User: The target is a potassium uptake protein from Actinomycetes: MVIGLGRFGSSLAGELVSRGSEVLAIDSRPDVVQRHADELTHTAVADTTDPESLRQLGVPQFRRAVVAIGTDLEASILTTSLLADFGIPHIWAKATSRQHGRILERVGAHHVVLPEHDMGERVAHLVTGRMLDYIEIEEDFALVKTLTPDEAVDRALGESRLRSKYGVTVVGVKRPGEEFTYATADTVVRKGDILIVAGQKDQVEEFADIT

The starting nanobody, numbered sequentially along its chain, is: AVQLQASGGGFVQPGGSLRLSCAASGFTSSNWVMGWFRQAPGKEREFVSAIYSFLGITYYADSVKGRFTISRDNSKNTVYLQMNSLRAEDTATYYCARANYIYVGSEEMQKAMDVWGQGTQVTVSS

Expert: Every structure and binding effect here is inferred by computation, not observed in an experiment.

User: The first step is Leu55Phe in the binder's CDR2, where the leucine only grazes target Gln61. What happens?

Expert: By the model, the variant is about as likely to bind as the start, which remains the incumbent. Phe55 rests against target Phe62, and binder Phe54 picks up target Glu22, but these contacts appear to add little.

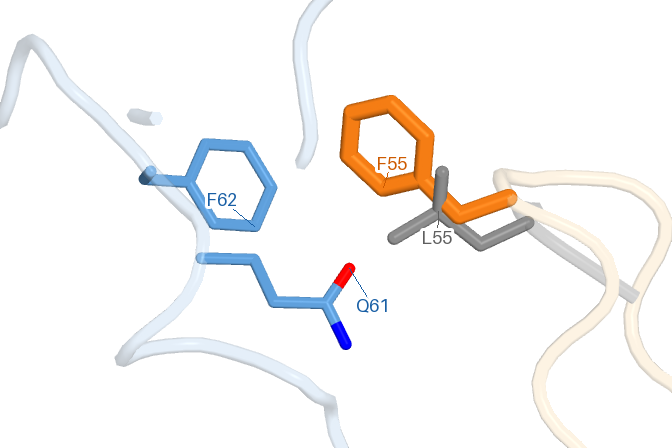
Leu55Phe is shown beside target Gln61 and Phe62, with the old side chain gray, the new one orange and target residues blue. Throughout, dashed lines are the polar contacts of just the one model drawn; the text counts only contacts that most of the models share.

User: In CDR3, Val104 makes a backbone hydrogen bond with target Val45 and touches Ala46, Ser53, Gln56 and Leu57. How does Val104Leu fare?

Expert: It is more likely to bind, by the model, and becomes the incumbent. Leu104 lies against target Ser53, Gln56 and Leu57, though the Val45 bond and Ala46 contact are absent from this prediction. The longer hydrophobic side chain may fill that patch better.

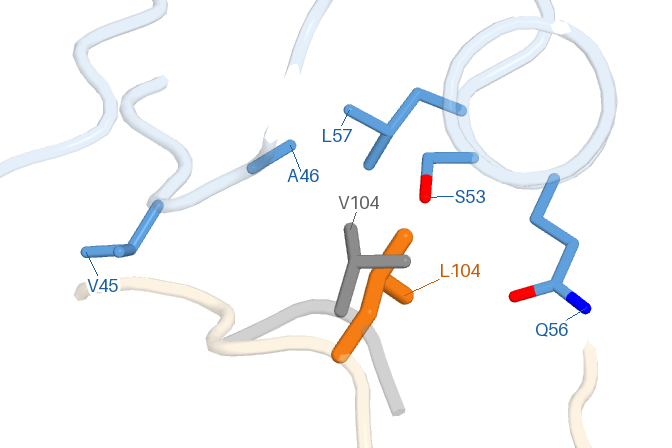
Val104Leu is shown with target Val45, Ala46, Ser53, Gln56 and Leu57.

User: What about Phe54Asn in CDR2? The ring sits against target Leu24, His42 and Phe62.

Expert: The model makes this variant far less likely to bind, so Phe54 stays. Asn54 cannot be placed reliably. A small polar amide is probably a poor substitute for a ring on this largely hydrophobic, aromatic surface.

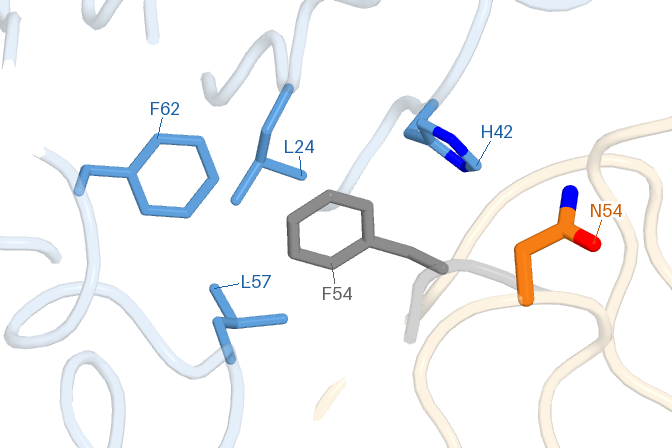
Phe54Asn is shown with target Leu24, His42, Leu57 and Phe62.

User: Ile102 in CDR3 pairs its backbone with target Thr43 and Val45 and touches Ala44. What does Ile102Leu do?

Expert: Binding becomes more likely in the model, and Leu102 joins Leu104 in the incumbent. The backbone bonds and the Ala44 contact are unchanged, so they do not explain the gain. Moving the branch point away from the backbone might ease the fit against the target strand.

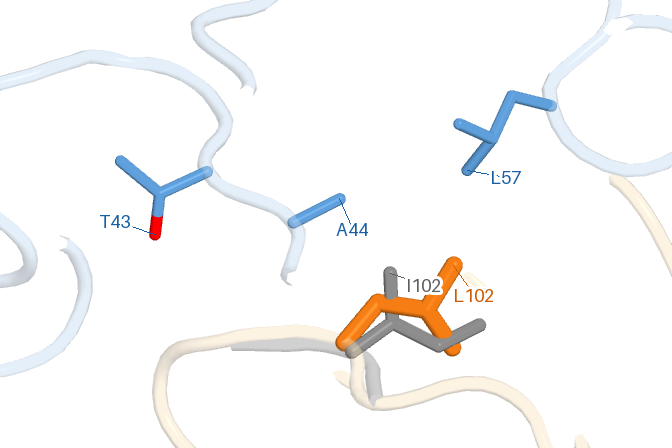
Ile102Leu is shown beside target Thr43, Ala44 and Leu57.

User: Binder Leu104 rests on target Ser53, Gln56 and Leu57. What follows from Leu104Gln?

Expert: The design is less likely to bind, by the model, and the incumbent keeps leucine. Gln104 hydrogen-bonds to target Gln56 and the backbone of Ser53, and still touches Ser53 and Leu57. Those bonds may not repay the cost of taking an amide out of water and giving up hydrophobic packing.

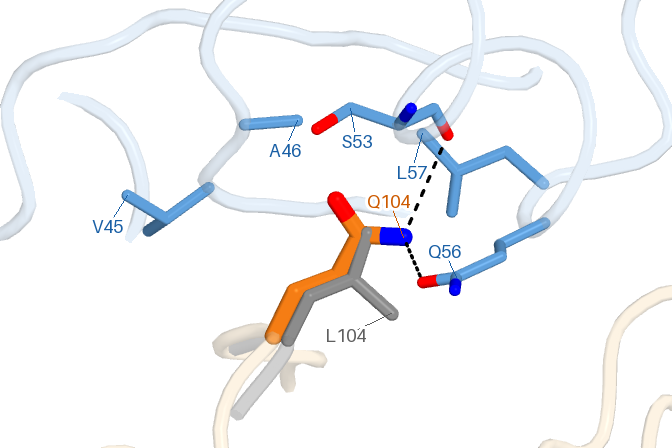
Leu104Gln is shown among target Val45, Ala46, Ser53, Gln56 and Leu57.

User: Trp32 in CDR1 has no consistent contact with the target. How does the mutation Trp32Lys turn out?

Expert: By the model, it is far more likely to bind, and the incumbent now carries Lys32 with both new leucines. Lys32 hydrogen-bonds to the backbone of target Thr41. Binder Tyr101 gains contact with target Ala37, and binder Leu104 with target Ala46, while binder Asn31 lets go of target Ala37, Thr41 and His42. The flexible lysine plausibly reaches a backbone oxygen that tryptophan cannot, and removing the bulky ring may also help the loops settle.

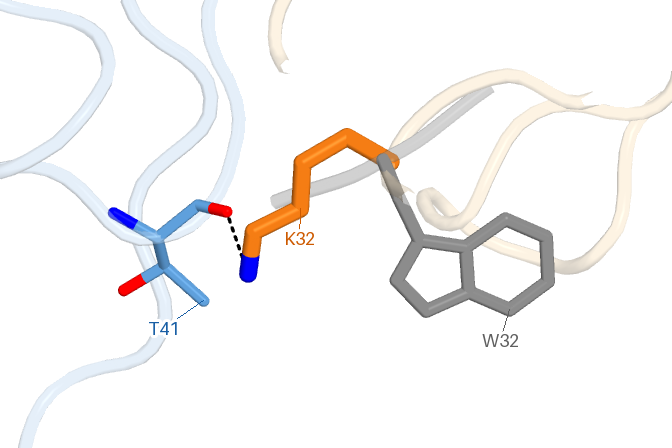
Trp32Lys is shown next to target Thr41.

User: Tyr101 in CDR3 covers target Val33, Gln34, Ala37, Thr43 and Val45, and hydrogen-bonds to Gln34. What is the effect of Tyr101Ser?

Expert: This variant is far less likely to bind than the incumbent, according to the model, and is dropped. Ser101 reaches only target Thr43, with which it forms a hydrogen bond. Binder Asn100 trades its bond to target Asp38 for one to Gln34, binder Tyr103 also bonds to that glutamine, and binder Phe54 meets target Glu22. These additions apparently cannot replace a ring that spans the target's helix and strand.

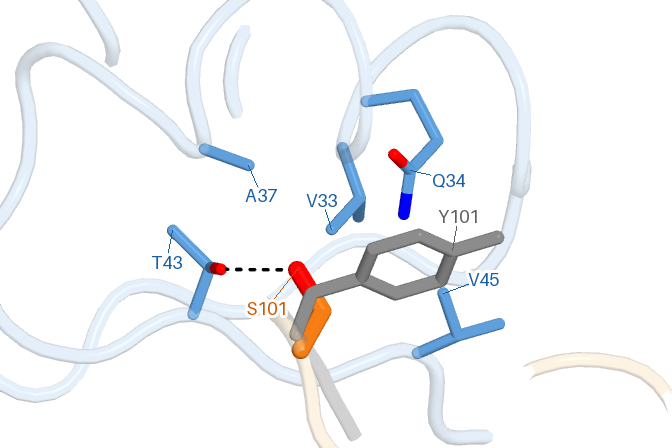
Tyr101Ser is shown with target Val33, Gln34, Ala37, Thr43 and Val45.

User: The binder's Ile57, in CDR2, leans on the target's Leu57. How does Ile57Leu compare?

Expert: The modelled likelihood of binding is about the same, and the incumbent keeps isoleucine. The new leucine touches the same target residue, which suggests that either shape serves at this size.

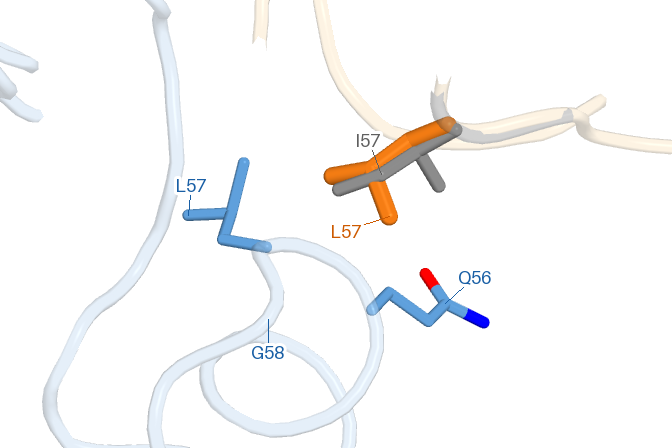
Binder Ile57Leu is shown beside target Gln56, Leu57 and Gly58.

User: Tyr52 in CDR2 touches target Leu24 and hydrogen-bonds to the backbone of Thr43. What about Tyr52Leu?

Expert: The model rates it far less likely to bind, so tyrosine stays. Leu52 finds no lasting contact with the target, and binder Leu104 loses target Ala46. Leucine is shorter and has no hydroxyl, so it probably can neither span the gap nor replace the bond.

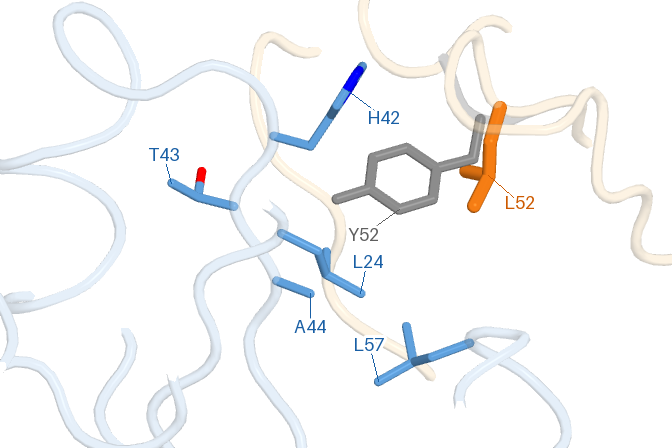
Tyr52Leu is shown with target Leu24, His42, Thr43, Ala44 and Leu57.

User: Back at binder Tyr101, which lies between target Val33, Gln34 and Ala37 on the helix and Thr43 and Val45 on the strand, what does Tyr101Lys give?

Expert: It gives a design far less likely to bind, by the model, and the incumbent stands. The position of Lys101 is too uncertain to assign contacts. Taken with the serine result, this suggests that the site needs a broad ring, for which neither a hydroxyl nor a long charged chain is enough.

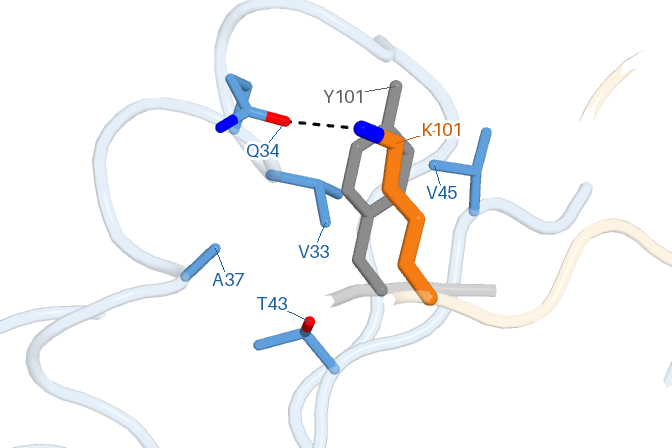
Tyr101Lys is shown among target Val33, Gln34, Ala37, Thr43 and Val45.

User: And Tyr52Arg, replacing the binder tyrosine that meets target Leu24 and the Thr43 backbone?

Expert: Binding is less likely in the model, so Tyr52 is retained. Arg52 instead lies against target Leu57 and hydrogen-bonds to its backbone. Binder Leu55 gains target Phe62, but binder Ser53 loses its bond to target His42, and binder Ile57 loses target Leu57. Arginine's reach may explain why it costs less than leucine here, although it seems to unsettle its neighbours.

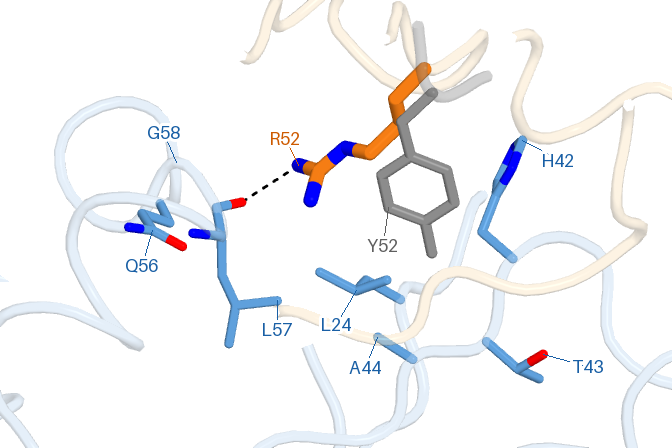
Tyr52Arg is shown with target Leu24, His42, Thr43, Ala44, Gln56, Leu57 and Gly58.

User: Asn100 in CDR3 hydrogen-bonds to target Asp38. Where does the step Asn100Leu lead?

Expert: The variant is less likely to bind, by the model, and is not carried forward. Leu100 only brushes target Ala37, Asp38 and Thr43, and binder Tyr101 loses its bond to target Gln34. The likely problem is a nonpolar side chain beside a carboxylate that prefers a hydrogen-bond donor.

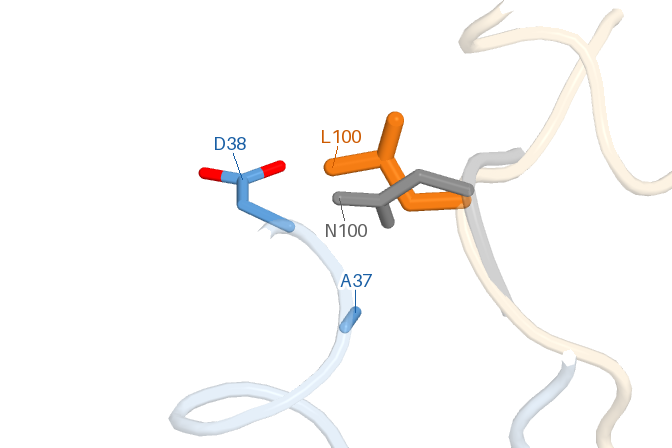
Asn100Leu is shown beside target Ala37 and Asp38.

User: Tyr103 in CDR3 lies against target Pro30 and Val45. What happens with Tyr103Arg?

Expert: The model finds binding far less likely, and the incumbent keeps Tyr103. Arg103 touches the same residues, but binder Leu104 loses both its contact with target Ala46 and a backbone bond to Val45 that the current incumbent makes. An aromatic face probably suits proline and valine better than a charged chain does, and may help hold the adjoining backbone in place.

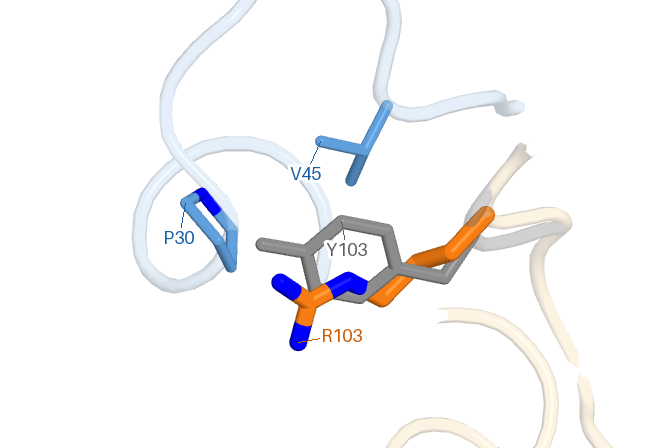
Tyr103Arg is shown next to target Pro30 and Val45.

User: Binder Leu102 touches target Ala44 while its backbone pairs with Thr43 and Val45. How does Leu102His do?

Expert: It is far less likely to bind, by the model, so leucine remains. His102 keeps those interactions and also reaches target Leu57, while binder Leu104 loses target Ala46. The contacts alone hardly explain so large a drop. A rigid, polar ring may be costly to bury where isoleucine and leucine both fit.

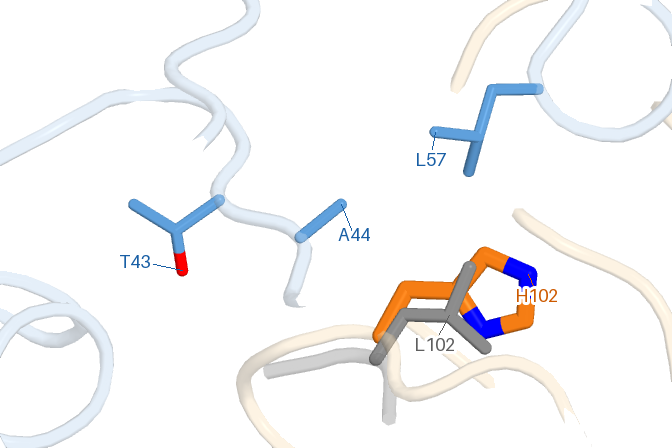
Leu102His is shown with target Thr43, Ala44 and Leu57.

User: What does Asn100Pro do, in place of the binder asparagine bonded to target Asp38?

Expert: By the model, this mutation leaves the design less likely to bind, and Asn100 stays. Pro100 makes only glancing contact with target Ala37 and Thr43, and the bond from binder Tyr101 to target Gln34 disappears again. Proline and leucine both lack a side-chain donor, which points to the missing Asp38 bond as a shared cause.

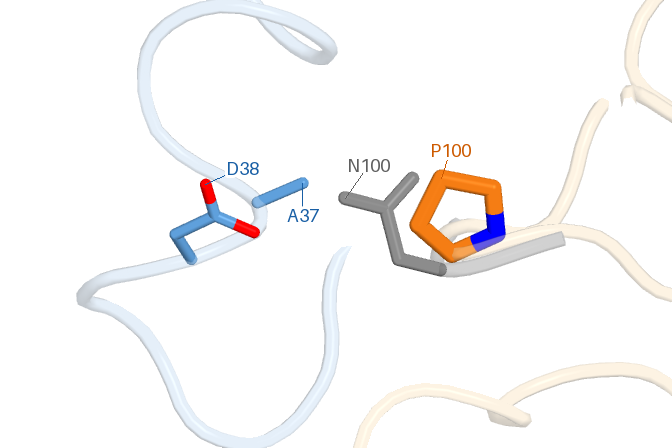
Asn100Pro is shown next to target Ala37 and Asp38.

User: How about Ile57Val, where the binder's isoleucine contacts target Leu57?

Expert: The result is far less likely to bind in the model, and the incumbent is unchanged. Val57 no longer meets target Leu57 and only skims Gln56, while binder Leu104 loses target Ala46. Since leucine is tolerated here, valine seems simply too short, though the penalty is large for one carbon.

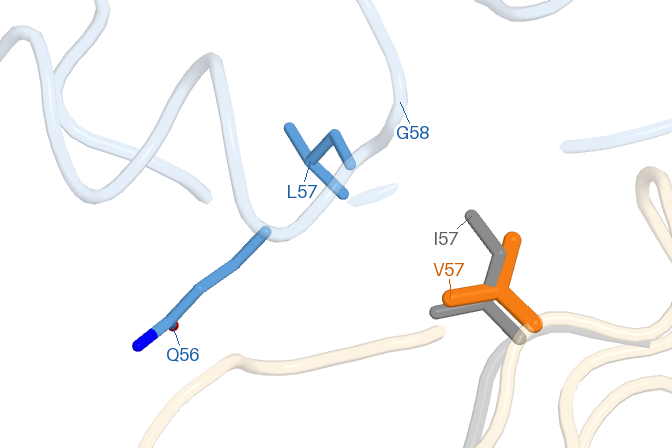
Binder Ile57Val is shown with target Gln56, Leu57 and Gly58.

User: Which design ranks best overall?

Expert: The one combining Trp32Lys, Ile102Leu and Val104Leu. By the model, it is far more likely to bind than the start, and its interface is predicted with confidence. Its sequence is: AVQLQASGGGFVQPGGSLRLSCAASGFTSSNKVMGWFRQAPGKEREFVSAIYSFLGITYYADSVKGRFTISRDNSKNTVYLQMNSLRAEDTATYYCARANYLYLGSEEMQKAMDVWGQGTQVTVSS

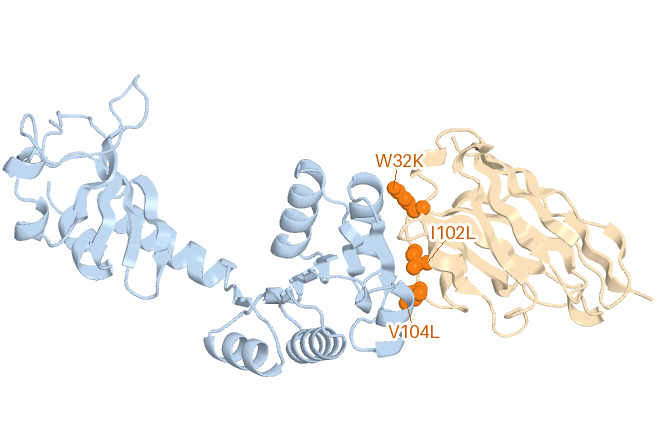
The whole final complex is shown with the target pale blue, the binder pale orange and the side chains that differ from the start as orange spheres.

User: What does this target want from a binder?

Expert: The predictions favor a CDR3 that pairs with the target strand at Thr43 and Val45 through the backbones of binder positions 102 and 104. Leucine is the best side chain tried at both. Binder Tyr101 and Tyr103 supply aromatic surfaces between that strand and the adjacent helix, and binder Asn100 offers a donor to target Asp38.

In CDR2, they favor Tyr52 for its reach to the target's Thr43 backbone, Phe54 against target Leu24, His42 and Phe62, and isoleucine or leucine at position 57 against target Leu57. In CDR1, they prefer lysine to tryptophan at position 32, within reach of the target's Thr41 backbone. Binder Ser53 and Tyr59 bond to target His42 and Gln56 respectively, but no step tests them.

The predictions argue against replacing the binder's rings at 52, 54, 101 and 103 with smaller or charged side chains, putting polar groups at 102 or 104, removing the donor at 100, or shortening 57. In these variants, new hydrogen bonds do not make up for the loss of a well-fitted aromatic or hydrophobic side chain.